Nanobody mutations at the surface of 5-hydroxyisourate hydrolase

The nanobody covers a patch of strands and adjoining loops on 5-hydroxyisourate hydrolase from the Terrabacteria group, where exposed leucines lie among histidines, serines and charged residues. All structures and binding outcomes here come from computational prediction, not measurement.

Target sequence: MADGRPTISTHVLDLATGDPAVGVDVALFRLADDGTPELVSELQTDDDGRIRDLLDGDELSPGEYQLAFDVGGYADEPDAFFQSAALALRISDAGRSYHVPLLLSPYGMSTYRGS

Starting nanobody sequence: QVQLVESGGGLVQAGGSLRLSCAASGSTDNIAYMGWYRQAPGKQRELVAAILINGTLFYGDFVKGRFTISRGNAKNTVYLQMNSLSVEDTAVYYCAAGLDDEDDPEYNYWGQGTQVTVSS

A model of the two together, with the target as the first chain:
């Protein structure tokens, strides 16, 4: 948890190398009542492959969120098959943090709700 | 802290088989995946196979159905069955484990590696 405040975090692993995926652009959106995505933050994974606070200092509130990873920008290859990943998240309990890792490879991607 | 101990490497003739084992010990409750990487001299480390906690499997392109990763009942042990080996499979094979704990400063844990040498 960033500074003890509930937040959303991620961790990107490059499974092809076994190293953290550094410098991955990740955007968090919160959906307005009409479904329009409103940008909350646009951050990059750090040297450990993490973004520890996708709310970028803001308070977590209940709502519908979209978490988008620029996989194509990270791969930086013309023929990369995966260009992006986007996750729709429903957050009802704003009293806890949510960790949403991405395991990334040229063969596939996997995500899950972490601890 | 997680420690990984590999076994099963060695010398084998082309076309032969080997079975690698890796046992994890220590703080293993939050393992998100275990897997095998390999590195030949002067080459980049590359994924051989990985098994995620939910059972999802990944294989490197070069495996082409020849290798199979599996997990022991306690989920702290992984195996790599390697069949139809060729000289190009000669490398040091490393067991790896990744933890899903945002407070853990270590991203991946690695074994010391086990040599696999395939002779023609």
């Amino acid at each position: 948890m960033a500074d003890g405040r509930p937040t959303i975090s991620t961790h990107v692993l490059d499974l092809a190398t076994g190293d953290p995926a550094v410098g991955v652009d990740v955007a968090l959106f919160r959906l307005a009542d009409d479904g329009t995505p409103e940008l909350v933050s646009e951050l990059q994974t750090d040297d450990d492959g993490r973004i520890r606070d996708l709310l970028d200092g803001d308070e977590l509130s209940p709502g519908e969120y979209q978490l988008a990873f620029d996989v194509g920008g990270y791969a930086d290859e013309p023929d990369a098959f995966f260009q992006s990943a986007a996750l729709a998240l429903r957050i009802s309990d704003a009293g806890r943090s949510y960790h949403v890792p991405l395991l990334l490879s040229p063969y596939g991607m996997s995500t899950y709700r972490g601890s | 802290q997680v420690q990984l101990v590999e076994s099963g490497g060695g010398l084998v003739q082309a076309g032969g088989s080997l079975r690698l084992s890796c046992a994890a010990s220590g703080s293993t409750d939050n393992i998100a995946y275990m897997g095998w990487y390999r590195q030949a001299p002067g080459k980049q480390r590359e994924l051989v196979a990985a098994i995620l906690i939910n059972g999802t499997l990944f294989y490197g392109d070069f495996v082409k159905g020849r290798f199979t990763i599996s997990r022991g009942n306690a989920k702290n042990t992984v195996y790599l069955q390697m069949n139809s080996l060729s000289v190009e499979d000669t490398a040091v094979y490393y067991c790896a484990a990744g933890l899903d704990d945002e407070d853990d400063p270590e991203y991946n844990y690695w074994g010391q590696g086990t040599q696999v040498t395939v002779s023609s």

Numbering is sequential along each chain, not by an antibody scheme. Initially, binder Tyr33, Tyr37, Leu52 and Phe58 together cover target Leu13, Leu15 and Leu103, while CDR3 reaches target Ser9, His11, Pro20 and Tyr112. Each design mutates the incumbent, the best binder so far, and replaces it only by ranking better.

The CDR2 mutation p.Thr56Asp is predicted to improve binding and enters the incumbent. Threonine has no persistent contact, whereas aspartate grazes target Ser110. A carboxylate can suit a neighboring hydroxyl, but so light a contact hardly explains the gain.

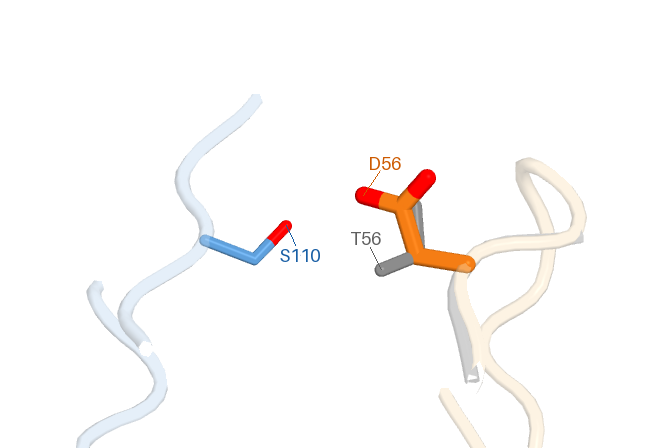
Binder p.Thr56Asp beside target Ser110, with the old side chain gray, the new one orange and the target blue. Each close-up shows one of several predicted models, with close polar atoms joined by dashes; the discussion ignores those that don't recur across predictions.

In CDR3, p.Asp101Tyr ranks about level with the incumbent and is not kept. Both residues hydrogen-bond to target Arg50 through their backbone, which probably makes the side chain unimportant.

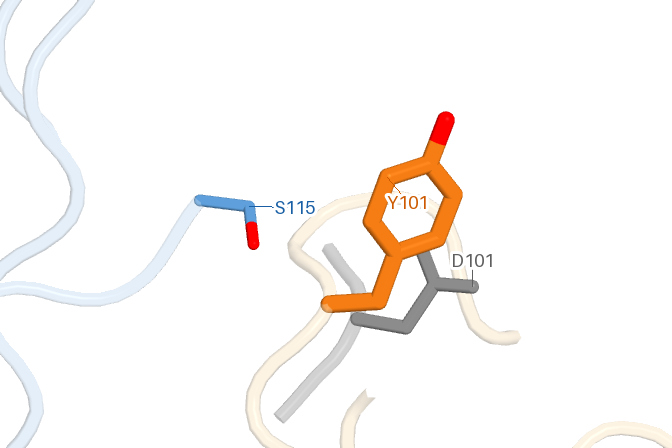
Binder p.Asp101Tyr with target Ser115.

The design p.Leu52Tyr + p.Glu102Gly is predicted to bind far worse. In the incumbent, CDR2 Leu52 rests on target Leu103, and CDR3 Glu102 hydrogen-bonds to target Met1 and Ser9 and, through its backbone, to Arg50 and Arg52. The variant cannot be placed reliably. Tyrosine may crowd the interface or glycine may loosen the loop, but their effects cannot be separated.

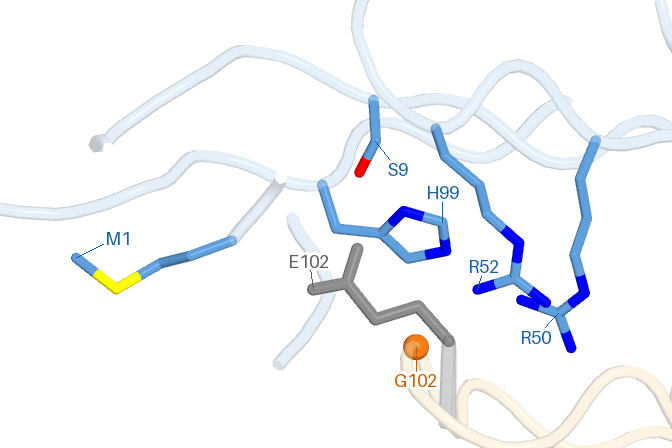
Binder p.Glu102Gly, overlaid on the incumbent's pose, with target Met1, Ser9, Arg50 and Arg52.

With p.Glu102Arg, predicted binding is essentially unchanged and the incumbent stays. Arginine gives up the bonds to target Met1 and Ser9, keeps the backbone bonds to Arg50 and Arg52, and lies against His99. Tolerance of a charge reversal suggests that the negative charge contributes little.

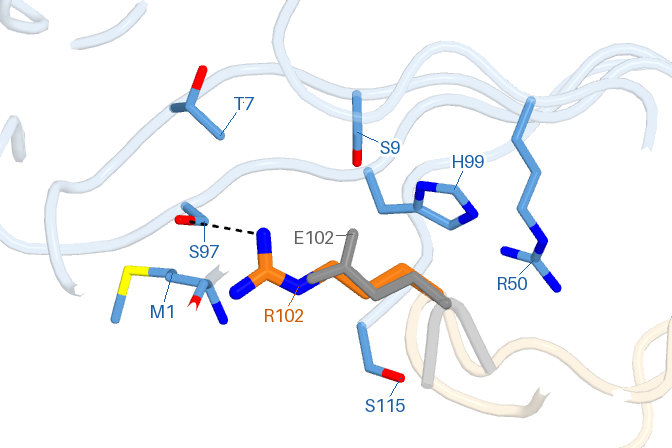
Binder p.Glu102Arg with target Met1, Ser9, Arg50 and His99.

The pair p.Tyr33Val + p.Phe58Pro is disfavored by the calculation. CDR1 Tyr33 normally covers target Leu13 and Leu15, and CDR2 Phe58 covers target Leu15, Gly108 and Ser110. No dependable pose emerges for the variant. Removing both rings plausibly uncovers the leucines, and proline may also distort the backbone.

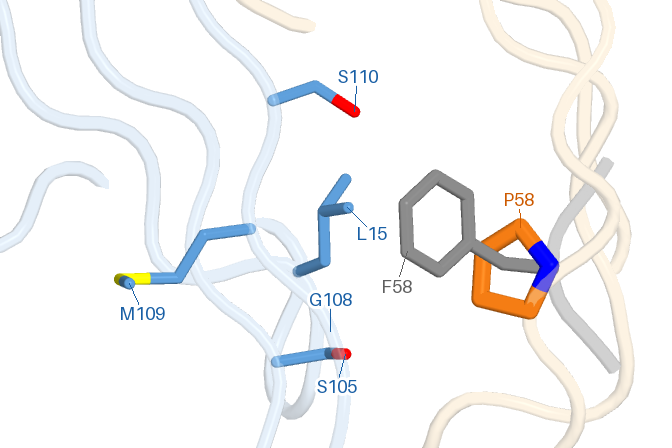
Binder p.Phe58Pro with target Leu15, Gly108 and Ser110.

The mutation p.Glu102Gln makes no appreciable difference to the ranking and is set aside. The neutral amide retains the bond to target Ser9, loses that to Met1 and contacts His99, while the backbone bonds to both target arginines persist.

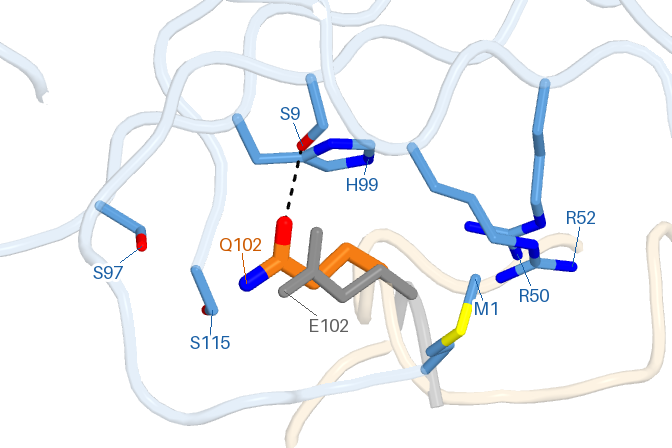
Binder p.Glu102Gln with target Ser9, Arg50, Arg52 and His99.

The design p.Tyr33Leu + p.Asp100Trp is expected to bind about as well as the incumbent, which remains. The pose shifts, and binder Leu33 meets target Leu15 and Leu103 instead of Leu13 and Leu15. In CDR3, tryptophan keeps aspartate's contact with target Tyr112 but not its hydrogen bond to His99. Binder Asp103 gains bonds to target Tyr112 and Ser115, while binder Asp104 and Asn108 lose theirs to target Arg50 and Gly18, so the changes may cancel.

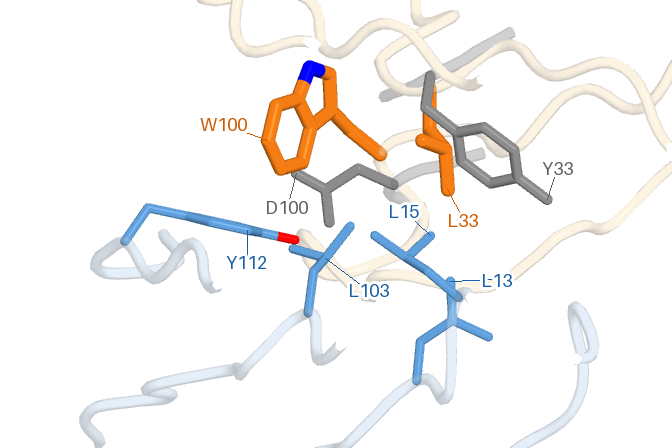
Binder p.Tyr33Leu + p.Asp100Trp, with the old binder overlaid on the new pose, near target Leu13, Leu15, Leu103 and Tyr112.

The calculation is indifferent to p.Pro105Tyr in CDR3, and it is not adopted. Proline only brushes target Asp48, and tyrosine finds no lasting partner. A new hydrogen bond from binder framework Asp61 to target Tyr107 brings no evident benefit.

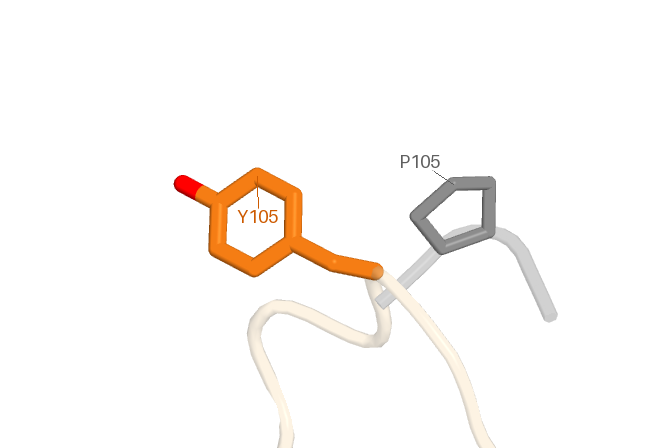
Binder p.Pro105Tyr, with no target residue near enough to draw.

Combining p.Glu102Asp + p.Tyr107His in CDR3 leaves the ranking about the same and the incumbent in place. Aspartate trades glutamate's hydrogen bonds for salt bridges with target Arg50 and Arg52. Binder Tyr107 lies across target His11, Leu13, Asp19 and Pro20; histidine keeps only Pro20 of these and hydrogen-bonds to Asp48. The new polar contacts may merely offset those lost.

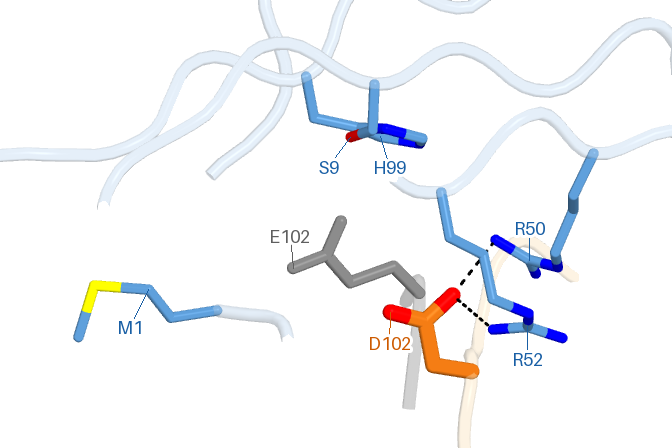
Binder p.Glu102Asp with target Ser9, Arg50 and Arg52.

For p.Asp101Glu, binding is predicted to be much the same, so aspartate stays. The longer acid adds nothing to the existing backbone bond with target Arg50.

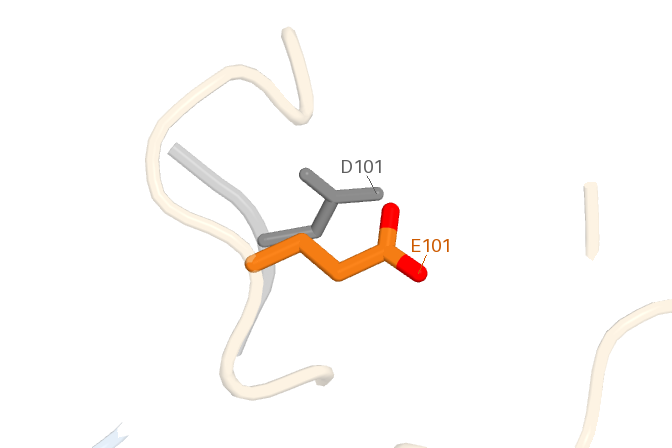
Binder p.Asp101Glu, with no target residue within drawing range.

The mutation p.Asp101Trp ranks alongside the incumbent without displacing it. Even with a bulky indole, the backbone bond to target Arg50 remains the steady contact, supporting a main-chain role for this position.

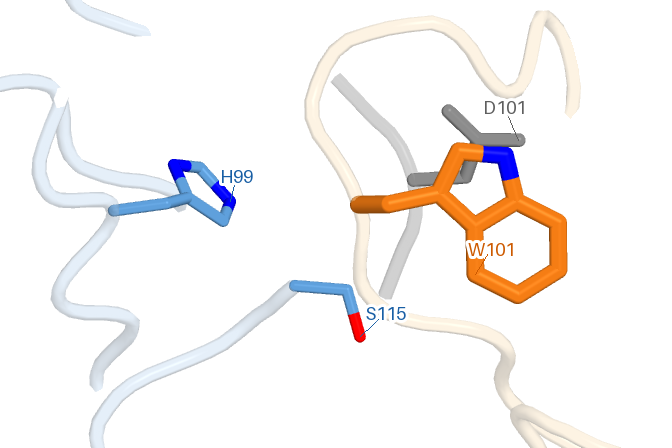
Binder p.Asp101Trp with target His99 and Ser115.

The CDR3 pair p.Tyr107Ser + p.Asn108Ser is predicted to bind far better and becomes the incumbent. In place of tyrosine's broad packing, binder Ser107 hydrogen-bonds to target His11 and the Asp48 backbone while still touching Pro20. Binder Ser108 preserves asparagine's bond to the target Gly18 backbone. Elsewhere, binder Asp100 gains a bond to target His11 and stops packing against Tyr112, binder Tyr33 bonds to target Gly18, and binder Arg45 loses its bond to target Thr17. Removing the ring may let polar groups reach His11, although neither mutation is tested alone.

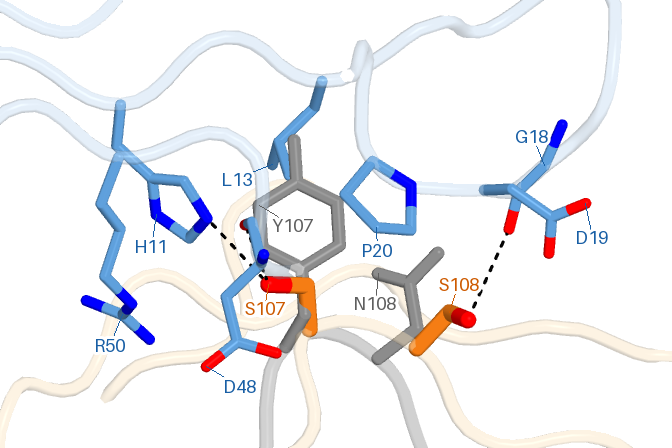
Binder p.Tyr107Ser + p.Asn108Ser with target His11, Gly18, Pro20 and Asp48.

With p.Asp104Asn + p.Ser107Thr, the ranking hardly moves and the incumbent holds. CDR3 position 104 keeps its backbone bond to target Arg50. Threonine reproduces serine's hydrogen bonds and adds packing against target His11 and Leu13, suggesting that either small hydroxyl side chain fits.

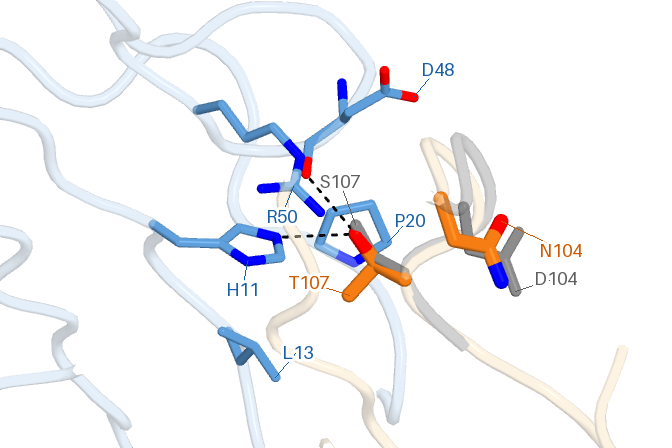
Binder p.Asp104Asn + p.Ser107Thr with target His11, Leu13, Asp48 and Arg50.

The design p.Phe58Gln + p.Ser107Lys is expected to be a weaker binder. Glutamine replaces phenylalanine's packing against target Leu15, Ser105, Tyr107 and Gly108 with a hydrogen bond to Ser105. Lysine forms a salt bridge with target Asp48 but forfeits serine's bonds to His11 and the Asp48 backbone. Either loss could account for the decline.

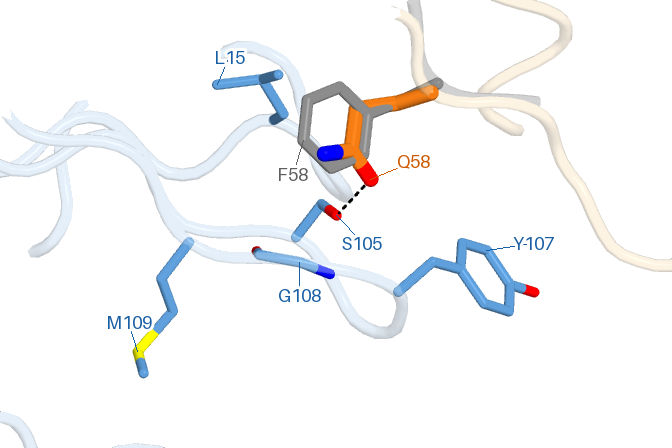
Binder p.Phe58Gln with target Leu15, Ser105, Tyr107 and Gly108.

Together, p.Ser107Arg + p.Ser108Thr are predicted to impair binding severely. Threonine maintains the bond to target Gly18, while arginine, like lysine, exchanges serine's hydrogen bonds for a salt bridge with target Asp48. Binder Asp104 also loses its backbone bond to target Arg50. A long cation probably fits poorly here, though threonine's branching may contribute.

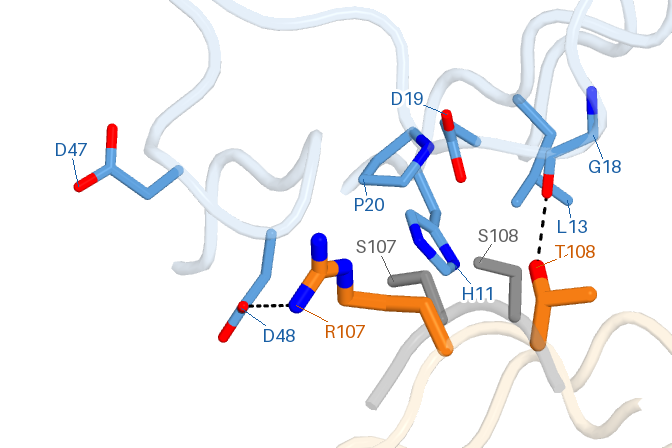
Binder p.Ser107Arg + p.Ser108Thr with target His11, Gly18, Pro20 and Asp48.

In CDR1, p.Tyr33Pro ranks far worse. The incumbent's tyrosine covers target Leu13 and Leu15 and hydrogen-bonds to the Gly18 backbone, whereas the variant's placement is uncertain. Proline lacks both the reach and the backbone amide hydrogen of tyrosine, so it may sacrifice packing and local structure alike.

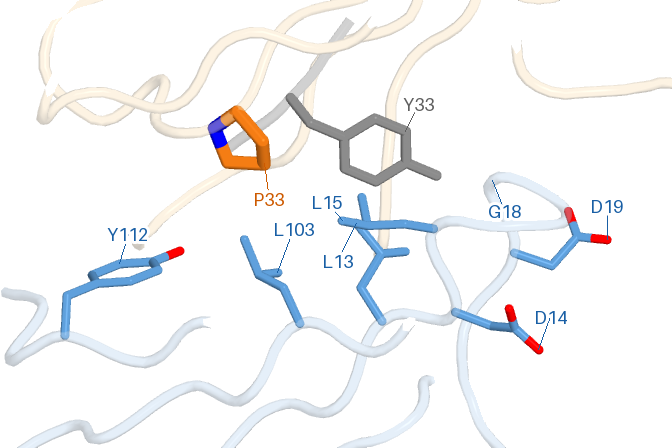
Binder p.Tyr33Pro with target Leu13, Leu15 and Gly18.

The CDR2 mutation p.Leu52Ala is favored by the calculation and is carried forward. Leucine presses against target Leu103, whereas alanine only skims Leu103 and Ser110. Binder Tyr33 now reaches target Leu103, and binder Asp56 packs against and hydrogen-bonds to target Ser110. The smaller residue seems to let its neighbors settle closer, outweighing the bonds lost from binder Tyr33, Asp100 and Asp104 to target Gly18, Tyr112 and Arg50, respectively.

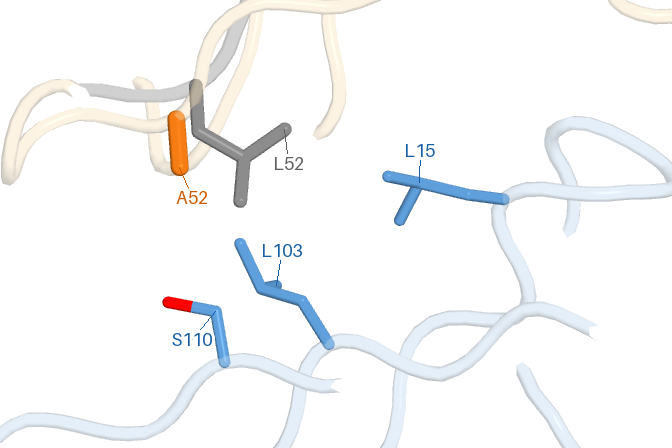
Binder p.Leu52Ala with target Leu15, Leu103 and Ser110.

The best design overall is p.Leu52Ala + p.Thr56Asp + p.Tyr107Ser + p.Asn108Ser. It is predicted to bind far better than the starting nanobody, and its interface is modelled with confidence.

Final nanobody sequence: QVQLVESGGGLVQAGGSLRLSCAASGSTDNIAYMGWYRQAPGKQRELVAAIAINGDLFYGDFVKGRFTISRGNAKNTVYLQMNSLSVEDTAVYYCAAGLDDEDDPESSYWGQGTQVTVSS

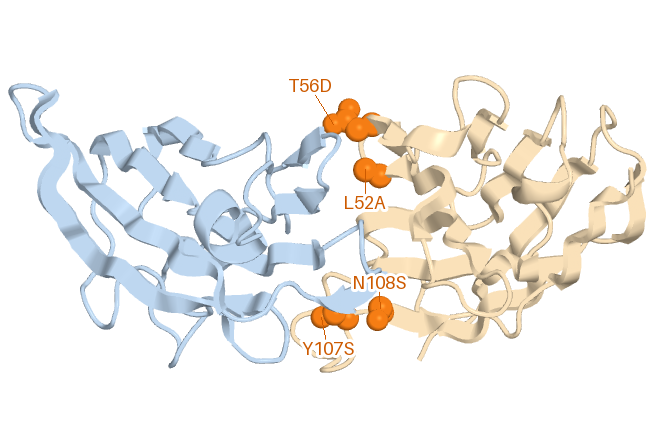
The final complex, with the target pale blue, the binder pale orange and the side chains that differ from the start as orange spheres.

The predictions favor a binder that covers target Leu13, Leu15 and Leu103 with hydrophobic side chains, here the rings of binder Tyr33, Tyr37 and Phe58. Nearby, they prefer a small alanine at binder position 52 and an aspartate at 56 facing target Ser110. In CDR3, they favor a small hydroxyl at 107, bonding to target His11 and the Asp48 backbone, together with serine at 108 against target Gly18. Binder Asp100 completes this polar region in the final model, bonding to target His11 and His99 and forming a salt bridge with Arg50. Binder positions 101, 102 and 105 accept quite different side chains without predicted gain.

The clearest thing to avoid is proline at binder position 33. Designs with long cations at 107, without the ring at 58, or with tyrosine at 52 alongside glycine at 102 are also disfavored, although that evidence comes only from paired mutations.